# Sequence Changes in a Minibinder against an ArsR Family Regulator

The target is an ArsR family transcriptional regulator from *Gryllotalpicola reticulitermitis*.

Target sequence: MTVTEQSDVVPEAVGRFKDAISADSRLLVLLRLLRQPQTFPQLVAALDVSPAGCRQALDALEKAGYITPDAPGSGLRKRPNTVFCVVRGAIAADLGELVRAFAS

Starting binder sequence: NIKEEMKELLEYVAEAAKIAEEAGEEGEEASKKFDEALEEFLEFLLTKAREPFDAFVDEYLRRRRRRRRRRRRRRR

Structure prediction before any mutation:
Amino acid sequence: MTVTEQSDVVPEAVGRFKDAISADSRLLVLLRLLRQPQTFPQLVAALDVSPAGCRQALDALEKAGYITPDAPGSGLRKRPNTVFCVVRGAIAADLGELVRAFAS
Amino acid sequence: NIKEEMKELLEYVAEAAKIAEEAGEEGEEASKKFDEALEEFLEFLLTKAREPFDAFVDEYLRRRRRRRRRRRRRRR
């Protein structure tokens, strides 16, 4: 079902990207993490976003696959100093599909 | 206009991504260029193109979902 038509790949990628950056706080967090990996407290201190907005942004970006925790140790629990990193390949793949949407 | 600039920046980012992917692990310079292009695109969305981007994407997705629903309602 997920690969029944090639045309579904583009709208799925477009939707994924839009959801991931659907608020300015999400864009701000992504931009900051692109420049350097950071923890949640570092993001809140560096950006003019509420802690709740930052948490929501991290959750949305991780759901899209655009960031991942770079936490050595246990994947079963997150530490307060978990560092988040951008997954560039996942973003690049979805941007390629966005180009196709803009071309149509 | 904003829509054309958005398209040009997006195409530039996508090209930079291809170059970085083709270069692989030894393509540190290509990876840096991709990061810079991506940052420029995201900053453009944040500062200038939020509403046009959202409008385009919402319309694109609405048209794609409507087409799929019509196909499902018809005899297969």

Every structure and every outcome below comes from computation; nothing here has been measured in the laboratory, so whether any of these designs really binds is unknown.

## V13F + F34Y

V13F + F34Y appears detrimental to binding in the prediction, so the starting design remains the current lead. V13, on the binder's first helix, touches the target's L95; F13 keeps that contact and adds A92. On the second helix, F34 lies against the target's R88 and A92, and Y34 stays there while adding an H-bond to the backbone of R88. The contacts grow, yet the prediction worsens, and they don't explain why. Perhaps the bulk of F13 is hard to accommodate, but the pair can't be separated here.

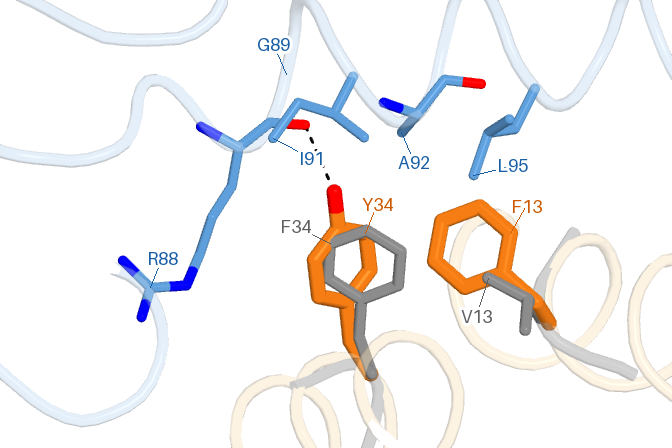
Close-up of V13F and F34Y, with the old side chains in gray, the new ones in orange and the target's R88, I91, A92 and L95 in blue. These views use one predicted model apiece and draw its polar contacts as dashes; a bond that most other predictions lack is treated as absent in the text.

## L10N + R64K

The L10N + R64K variant, modelled in complex with the target, is seemingly a weaker binder, and the current lead stays as it was. L10, on helix 1, sits among the target's L95, L98, V99 and F102; N10 keeps only F102. Far along helix 2, R64 touches P11 and makes an H-bond to the backbone of S7, while K64 keeps P11 alone. A polar side chain probably suits the greasy surroundings of position 10 poorly, though K64 may share the blame.

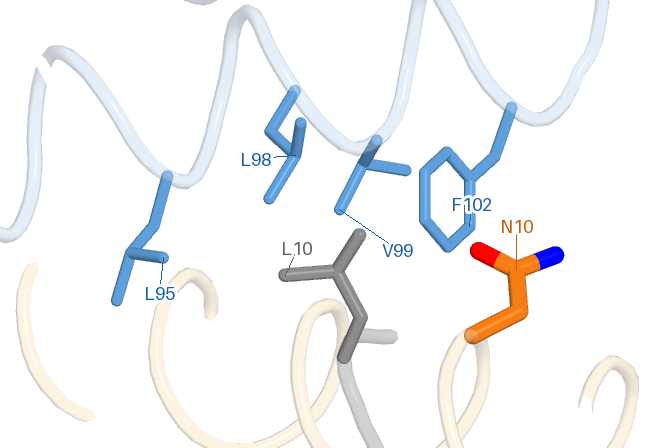
Close-up of L10N, with the target's L95, L98, V99 and F102.

## Y60F

When introduced into this binder, Y60F is predicted to have no real effect on binding to the target, and it is not carried forward. Y60, on helix 2, rests against the target's V10, P11, V14 and A101, and F60 touches the same four residues. The only thing removed is a hydroxyl that had no H-bond to the target, which probably explains the even result: the aromatic ring does the work.

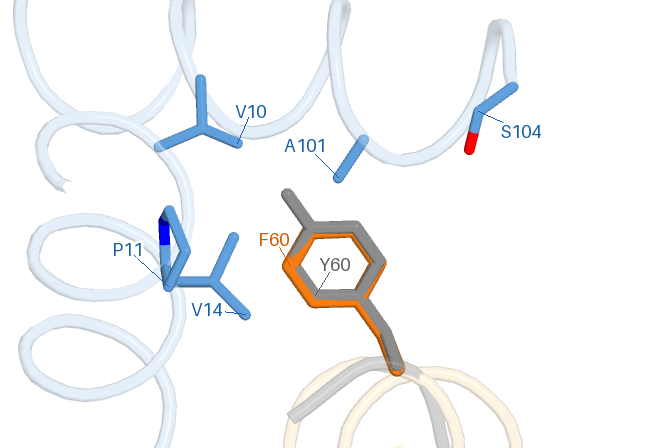
Close-up of Y60F, with the target's V10, P11, V14 and A101.

## V13A

V13A appears beneficial to binding in the prediction, and it becomes the current lead. V13 touches the target's L95, whereas A13 makes only slight contact with it. Around it, however, the binder's F34 and F41 both gain contact with L95, and E11 gains contact with V99. A likely reading is that a smaller side chain here lets larger neighbors settle closer to the target. Losing contact at one position can pay off at others.

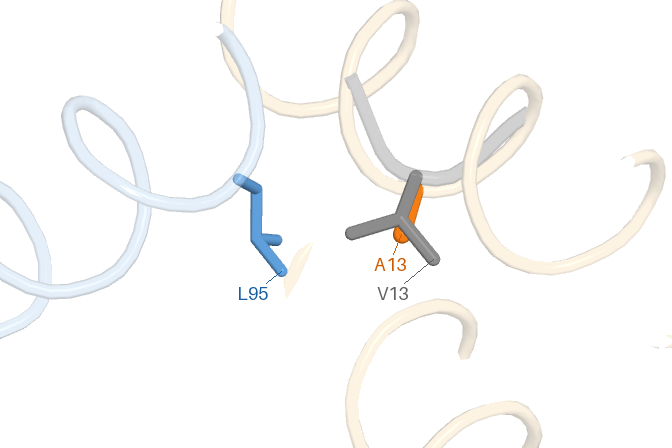
Close-up of V13A, with the target's L95.

## L61M

The L61M variant, modelled in complex with the target, is seemingly no different as a binder, so V13A remains the current lead. L61, on helix 2, touches the target's P11 and V14, and M61 does the same. Nearby, the binder's F53 gains the target's K18, while D58 loses its salt bridge with that lysine. Both side chains are apolar and similar in size, which probably makes them interchangeable here.

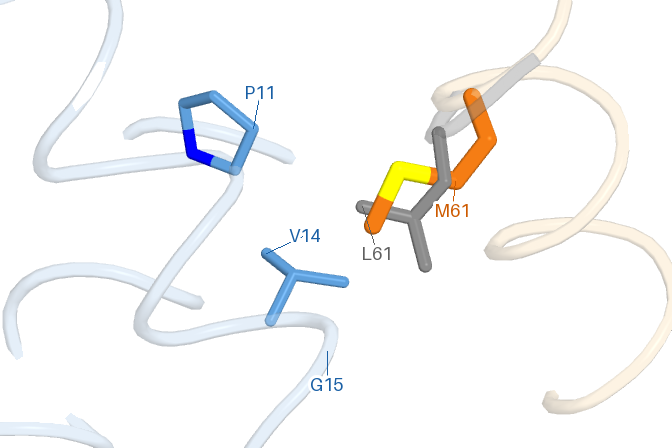
Close-up of L61M, with the target's P11 and V14.

## K7L

When introduced into this binder, K7L is predicted to leave binding to the target about the same, and the current lead is unchanged. K7, on helix 1, lies against the target's F102, and so does L7. The lysine's charge has no partner on the target, so giving it up probably costs little, but the leucine finds no new contact either.

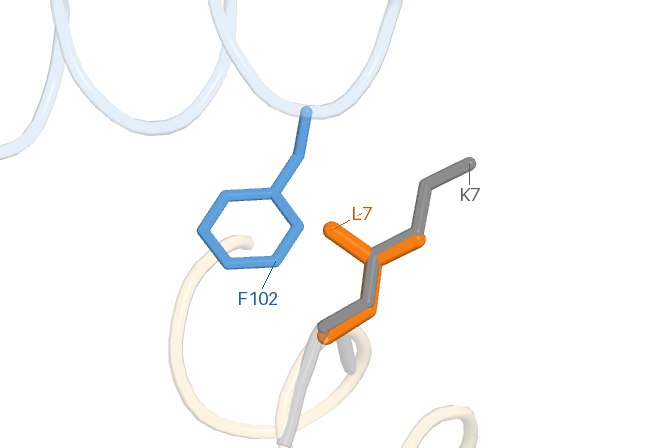
Close-up of K7L, with the target's F102.

## F41W + D58K

F41W + D58K appears inconsequential for binding in the prediction, and neither change is kept. On helix 2, F41 touches the target's F17 and L95; the larger W41 holds both and adds L98. Further along, D58 forms a salt bridge with the target's K18, while K58 has no lasting contact, as expected when one positive charge faces another. A gain at one site may offset a loss at the other, or neither may matter much.

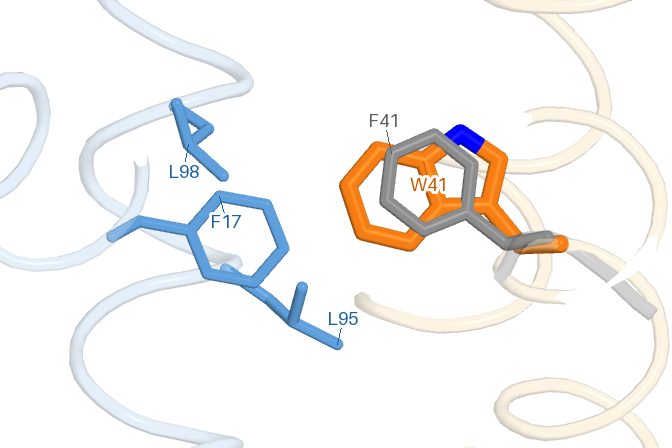
Close-up of F41W, with the target's F17, L95 and L98.

## A17D

The A17D variant, modelled in complex with the target, is seemingly a weaker binder, and the current lead stands. A17, on helix 1, sits against the target's A92. D17 makes only slight contact with A92, L95, G96 and V99, and the binder's L10 loses L95, L98 and V99. A charged side chain is probably unwelcome in this apolar area, and the damage reaches a neighboring anchor.

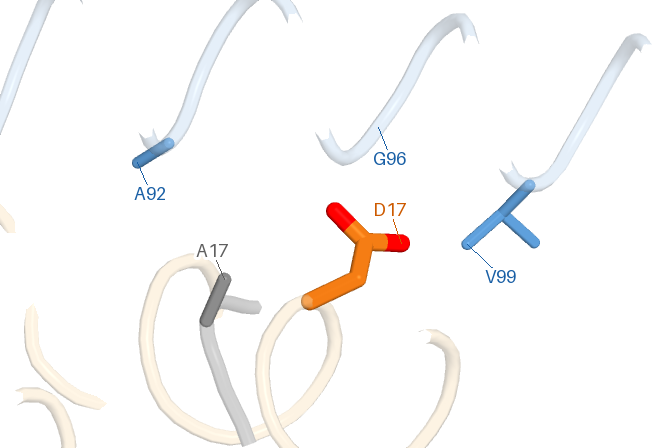
Close-up of A17D, the old binder laid onto the new pose, with the target's A92, G96 and V99.

## D58E

When introduced into this binder, D58E is predicted to have no clear effect on binding to the target, so the current lead is retained. D58 forms a salt bridge with the target's K18. E58 carries the same charge on a longer side chain but has no lasting contact with the target. That the prediction barely moves suggests this salt bridge contributes little.

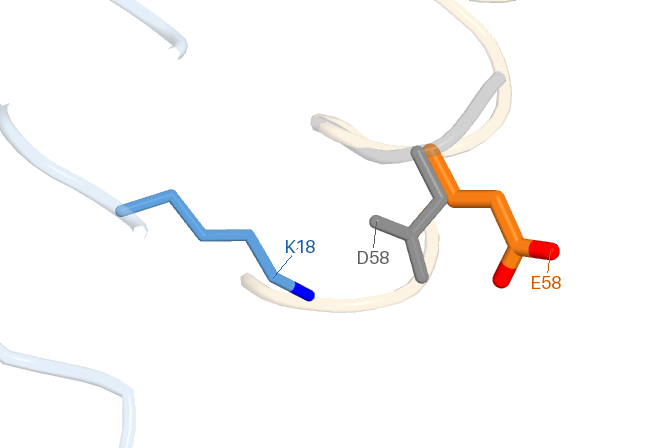
Close-up of D58E, with the target's K18.

## E39R

E39R appears inconsequential for binding in the prediction, and the current lead does not change. E39, on helix 2, touches the target's L31 and R35 and forms a salt bridge with R35. R39 reverses the charge, which places it near the like charge of R35, yet it touches L31 and L34. The added apolar contact may make up for the lost charge pairing.

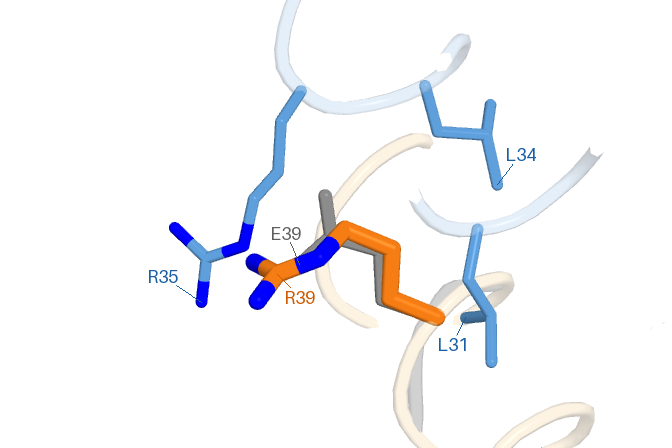
Close-up of E39R, with the target's L31, L34 and R35.

## E43S + R64K

The E43S + R64K variant, modelled in complex with the target, is seemingly no different as a binder, and neither change is carried forward. E43, on helix 2, touches the target's L31, while the shorter S43 only grazes it. R64 and K64 both lie against P11. Since K64 keeps the positive charge and the contact, it is probably a mild substitution here, which makes N10 the likelier problem in the earlier L10N + R64K pair.

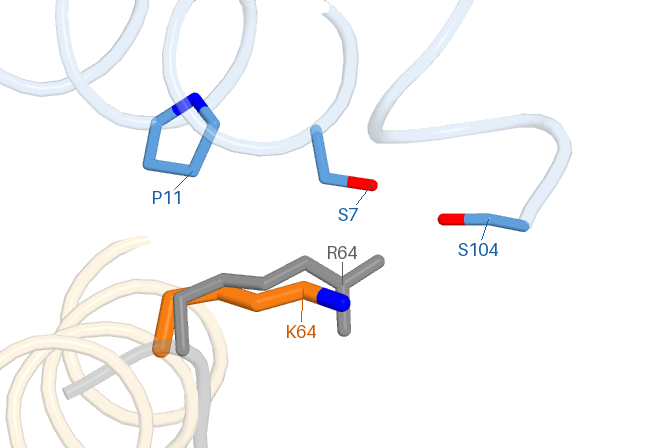
Close-up of R64K, with the target's S7 and P11.

## E11K + F56L

When introduced into this binder, E11K + F56L is predicted to make no real difference to binding, and the current lead holds. On helix 1, E11 touches the target's V99, and K11 does so only slightly. On helix 2, F56 touches A101 and F102, while the smaller L56 keeps F102 alone. Around them, the binder's V57 gains F102 as M6 loses it. These small exchanges probably balance out.

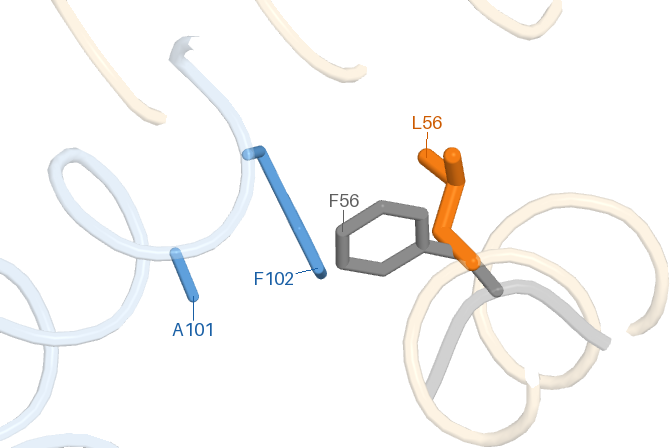
Close-up of F56L, with the target's A101 and F102.

## L45R

L45R appears strongly detrimental to binding in the prediction, a large drop, and the current lead is kept. L45, on helix 2, lies against the target's F17. R45 loses that contact, touching L27 instead and making an H-bond to the backbone of I21. Elsewhere, the binder's L10 loses L95 and V99, and F41 loses L95. Placing a long, charged side chain in an apolar spot probably costs far more than one H-bond returns.

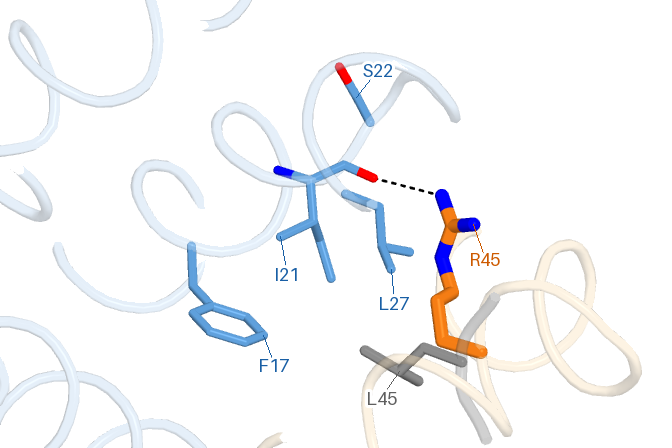
Close-up of L45R, with the target's F17, I21 and L27.

## E43F

The E43F variant, modelled in complex with the target, is seemingly no different as a binder, so V13A is still the current lead. E43 touches the target's L31, but F43, despite its size, only grazes it. A large aromatic side chain helps only where it has a surface to cover, and here it seems to find none.

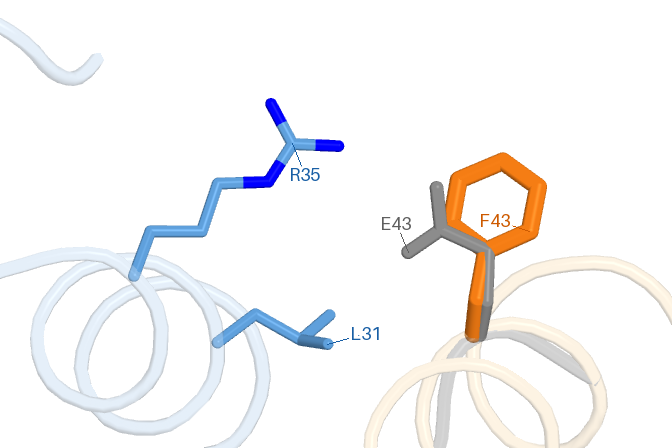
Close-up of E43F, with the target's L31 and R35.

## F34Y + R64W

When introduced into this binder, F34Y + R64W is predicted to improve binding to the target, and both changes join V13A in the current lead. Y34 gives up F34's contact with L95 but keeps R88 and A92, and makes H-bonds to the backbone of both. W64 keeps R64's contact with P11 and adds D8, with an H-bond to it; the binder's R71 also gains a salt bridge with D8. Aromatic side chains that can also form H-bonds probably suit these mixed surfaces, but the two changes share the credit.

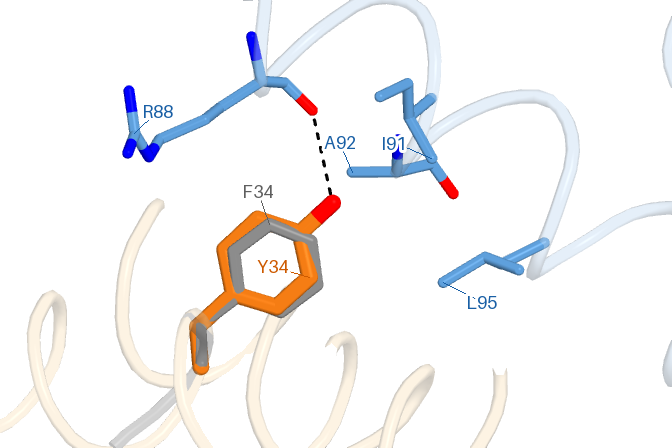
Close-up of F34Y, with the target's R88, A92 and L95.

## L10A + F53L

L10A + F53L appears inconsequential for binding in the prediction, and the current lead stays. A10 keeps only F102 of the four target residues L10 touches. On helix 2, L53 holds F53's contacts with F17, I21 and F102 and adds L98. W64 loses its H-bond to D8, while F41 gains L98. A10 reaches no further than N10 did, but it is apolar, which may be why this pair fares better than the one with N10.

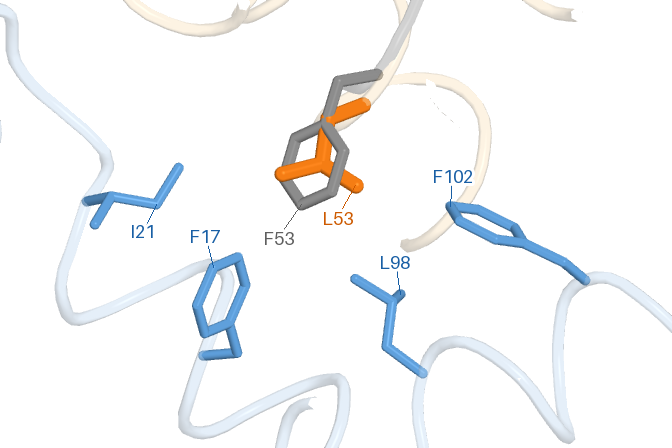
Close-up of F53L, with the target's F17, I21, L98 and F102.

## L61M on the newer lead

The L61M variant, modelled again in complex with the target, is seemingly no different as a binder, and the current lead is unchanged. L61 now touches P11, V14 and G15, while M61 keeps only P11. The binder's D58 and R71 lose their salt bridges with K18 and D8, and F53 gains L98. The contacts alone would suggest a loss, so they don't fully explain the even result.

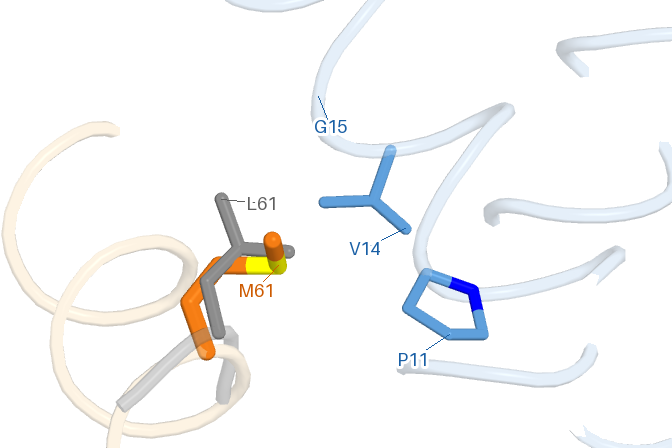
Close-up of L61M on the newer lead, with the target's P11, V14 and G15.

## K7A + E39M

When introduced into this binder, K7A + E39M is predicted to have no notable effect on binding, and neither change is adopted. K7 and A7 both make only slight contact with the target's F102. E39 touches L31 and R35, with a salt bridge to R35; M39 trades that for L31 and L34. As with R39, apolar contact may stand in for the charge pairing.

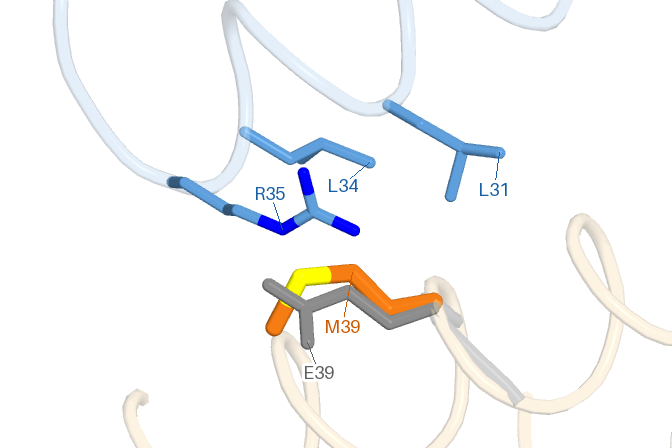
Close-up of E39M, with the target's L31, L34 and R35.

## The best design

The best design overall is the lead that carries V13A + F34Y + R64W, predicted to bind better than the starting design.

Final binder sequence: NIKEEMKELLEYAAEAAKIAEEAGEEGEEASKKYDEALEEFLEFLLTKAREPFDAFVDEYLRRWRRRRRRRRRRRR

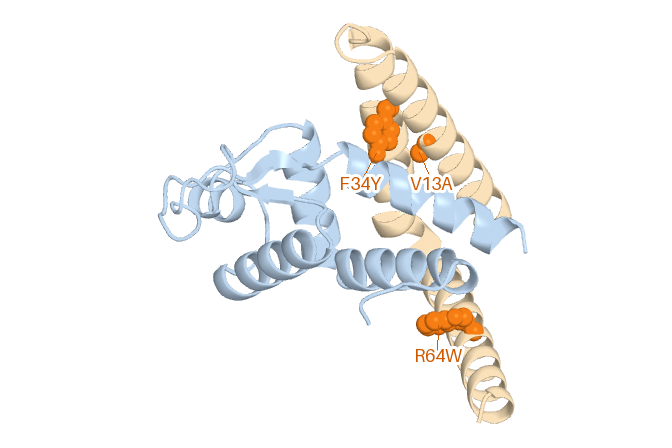
The whole final complex, with the target in pale blue, the binder in pale orange and the side chains that differ from the start as orange spheres.

## What this target wants from a binder

The predictions favor an apolar core facing the target's F17, L95, L98, V99 and F102. Position 45 is the clearest case: leucine suits it, and arginine is strongly disfavored. Position 17 favors a small, uncharged side chain such as alanine. Position 10 seems to want an apolar one, though both of its changes came with partners. L38, L42 and L46 cover the target's L27, L28, L30, L31, L34 and I91; they were never varied, so their importance is inferred from contacts alone.

Position 13 favors alanine, which leaves room for its neighbors; phenylalanine there was part of a weaker pair. Position 60 needs an aromatic ring but not its hydroxyl, and position 61 accepts leucine or methionine.

At the edges, tyrosine at 34 and tryptophan at 64 are favored as a pair, near R88 and A92 and near P11 and D8. Neither has been tested alone, and tyrosine at 34 also appeared in the weaker pair with F13.

Positions 7, 39, 43 and 58 look permissive. Salt bridges to R35 and K18 could be lost without a clear predicted penalty, so they are poor places to seek large gains.

What to avoid, then, is charge within the apolar core, probably polar groups there too, and bulk added for its own sake. A longer list of contacts does not guarantee a better prediction: it matters more that each side chain suits its surroundings and leaves its neighbors in place.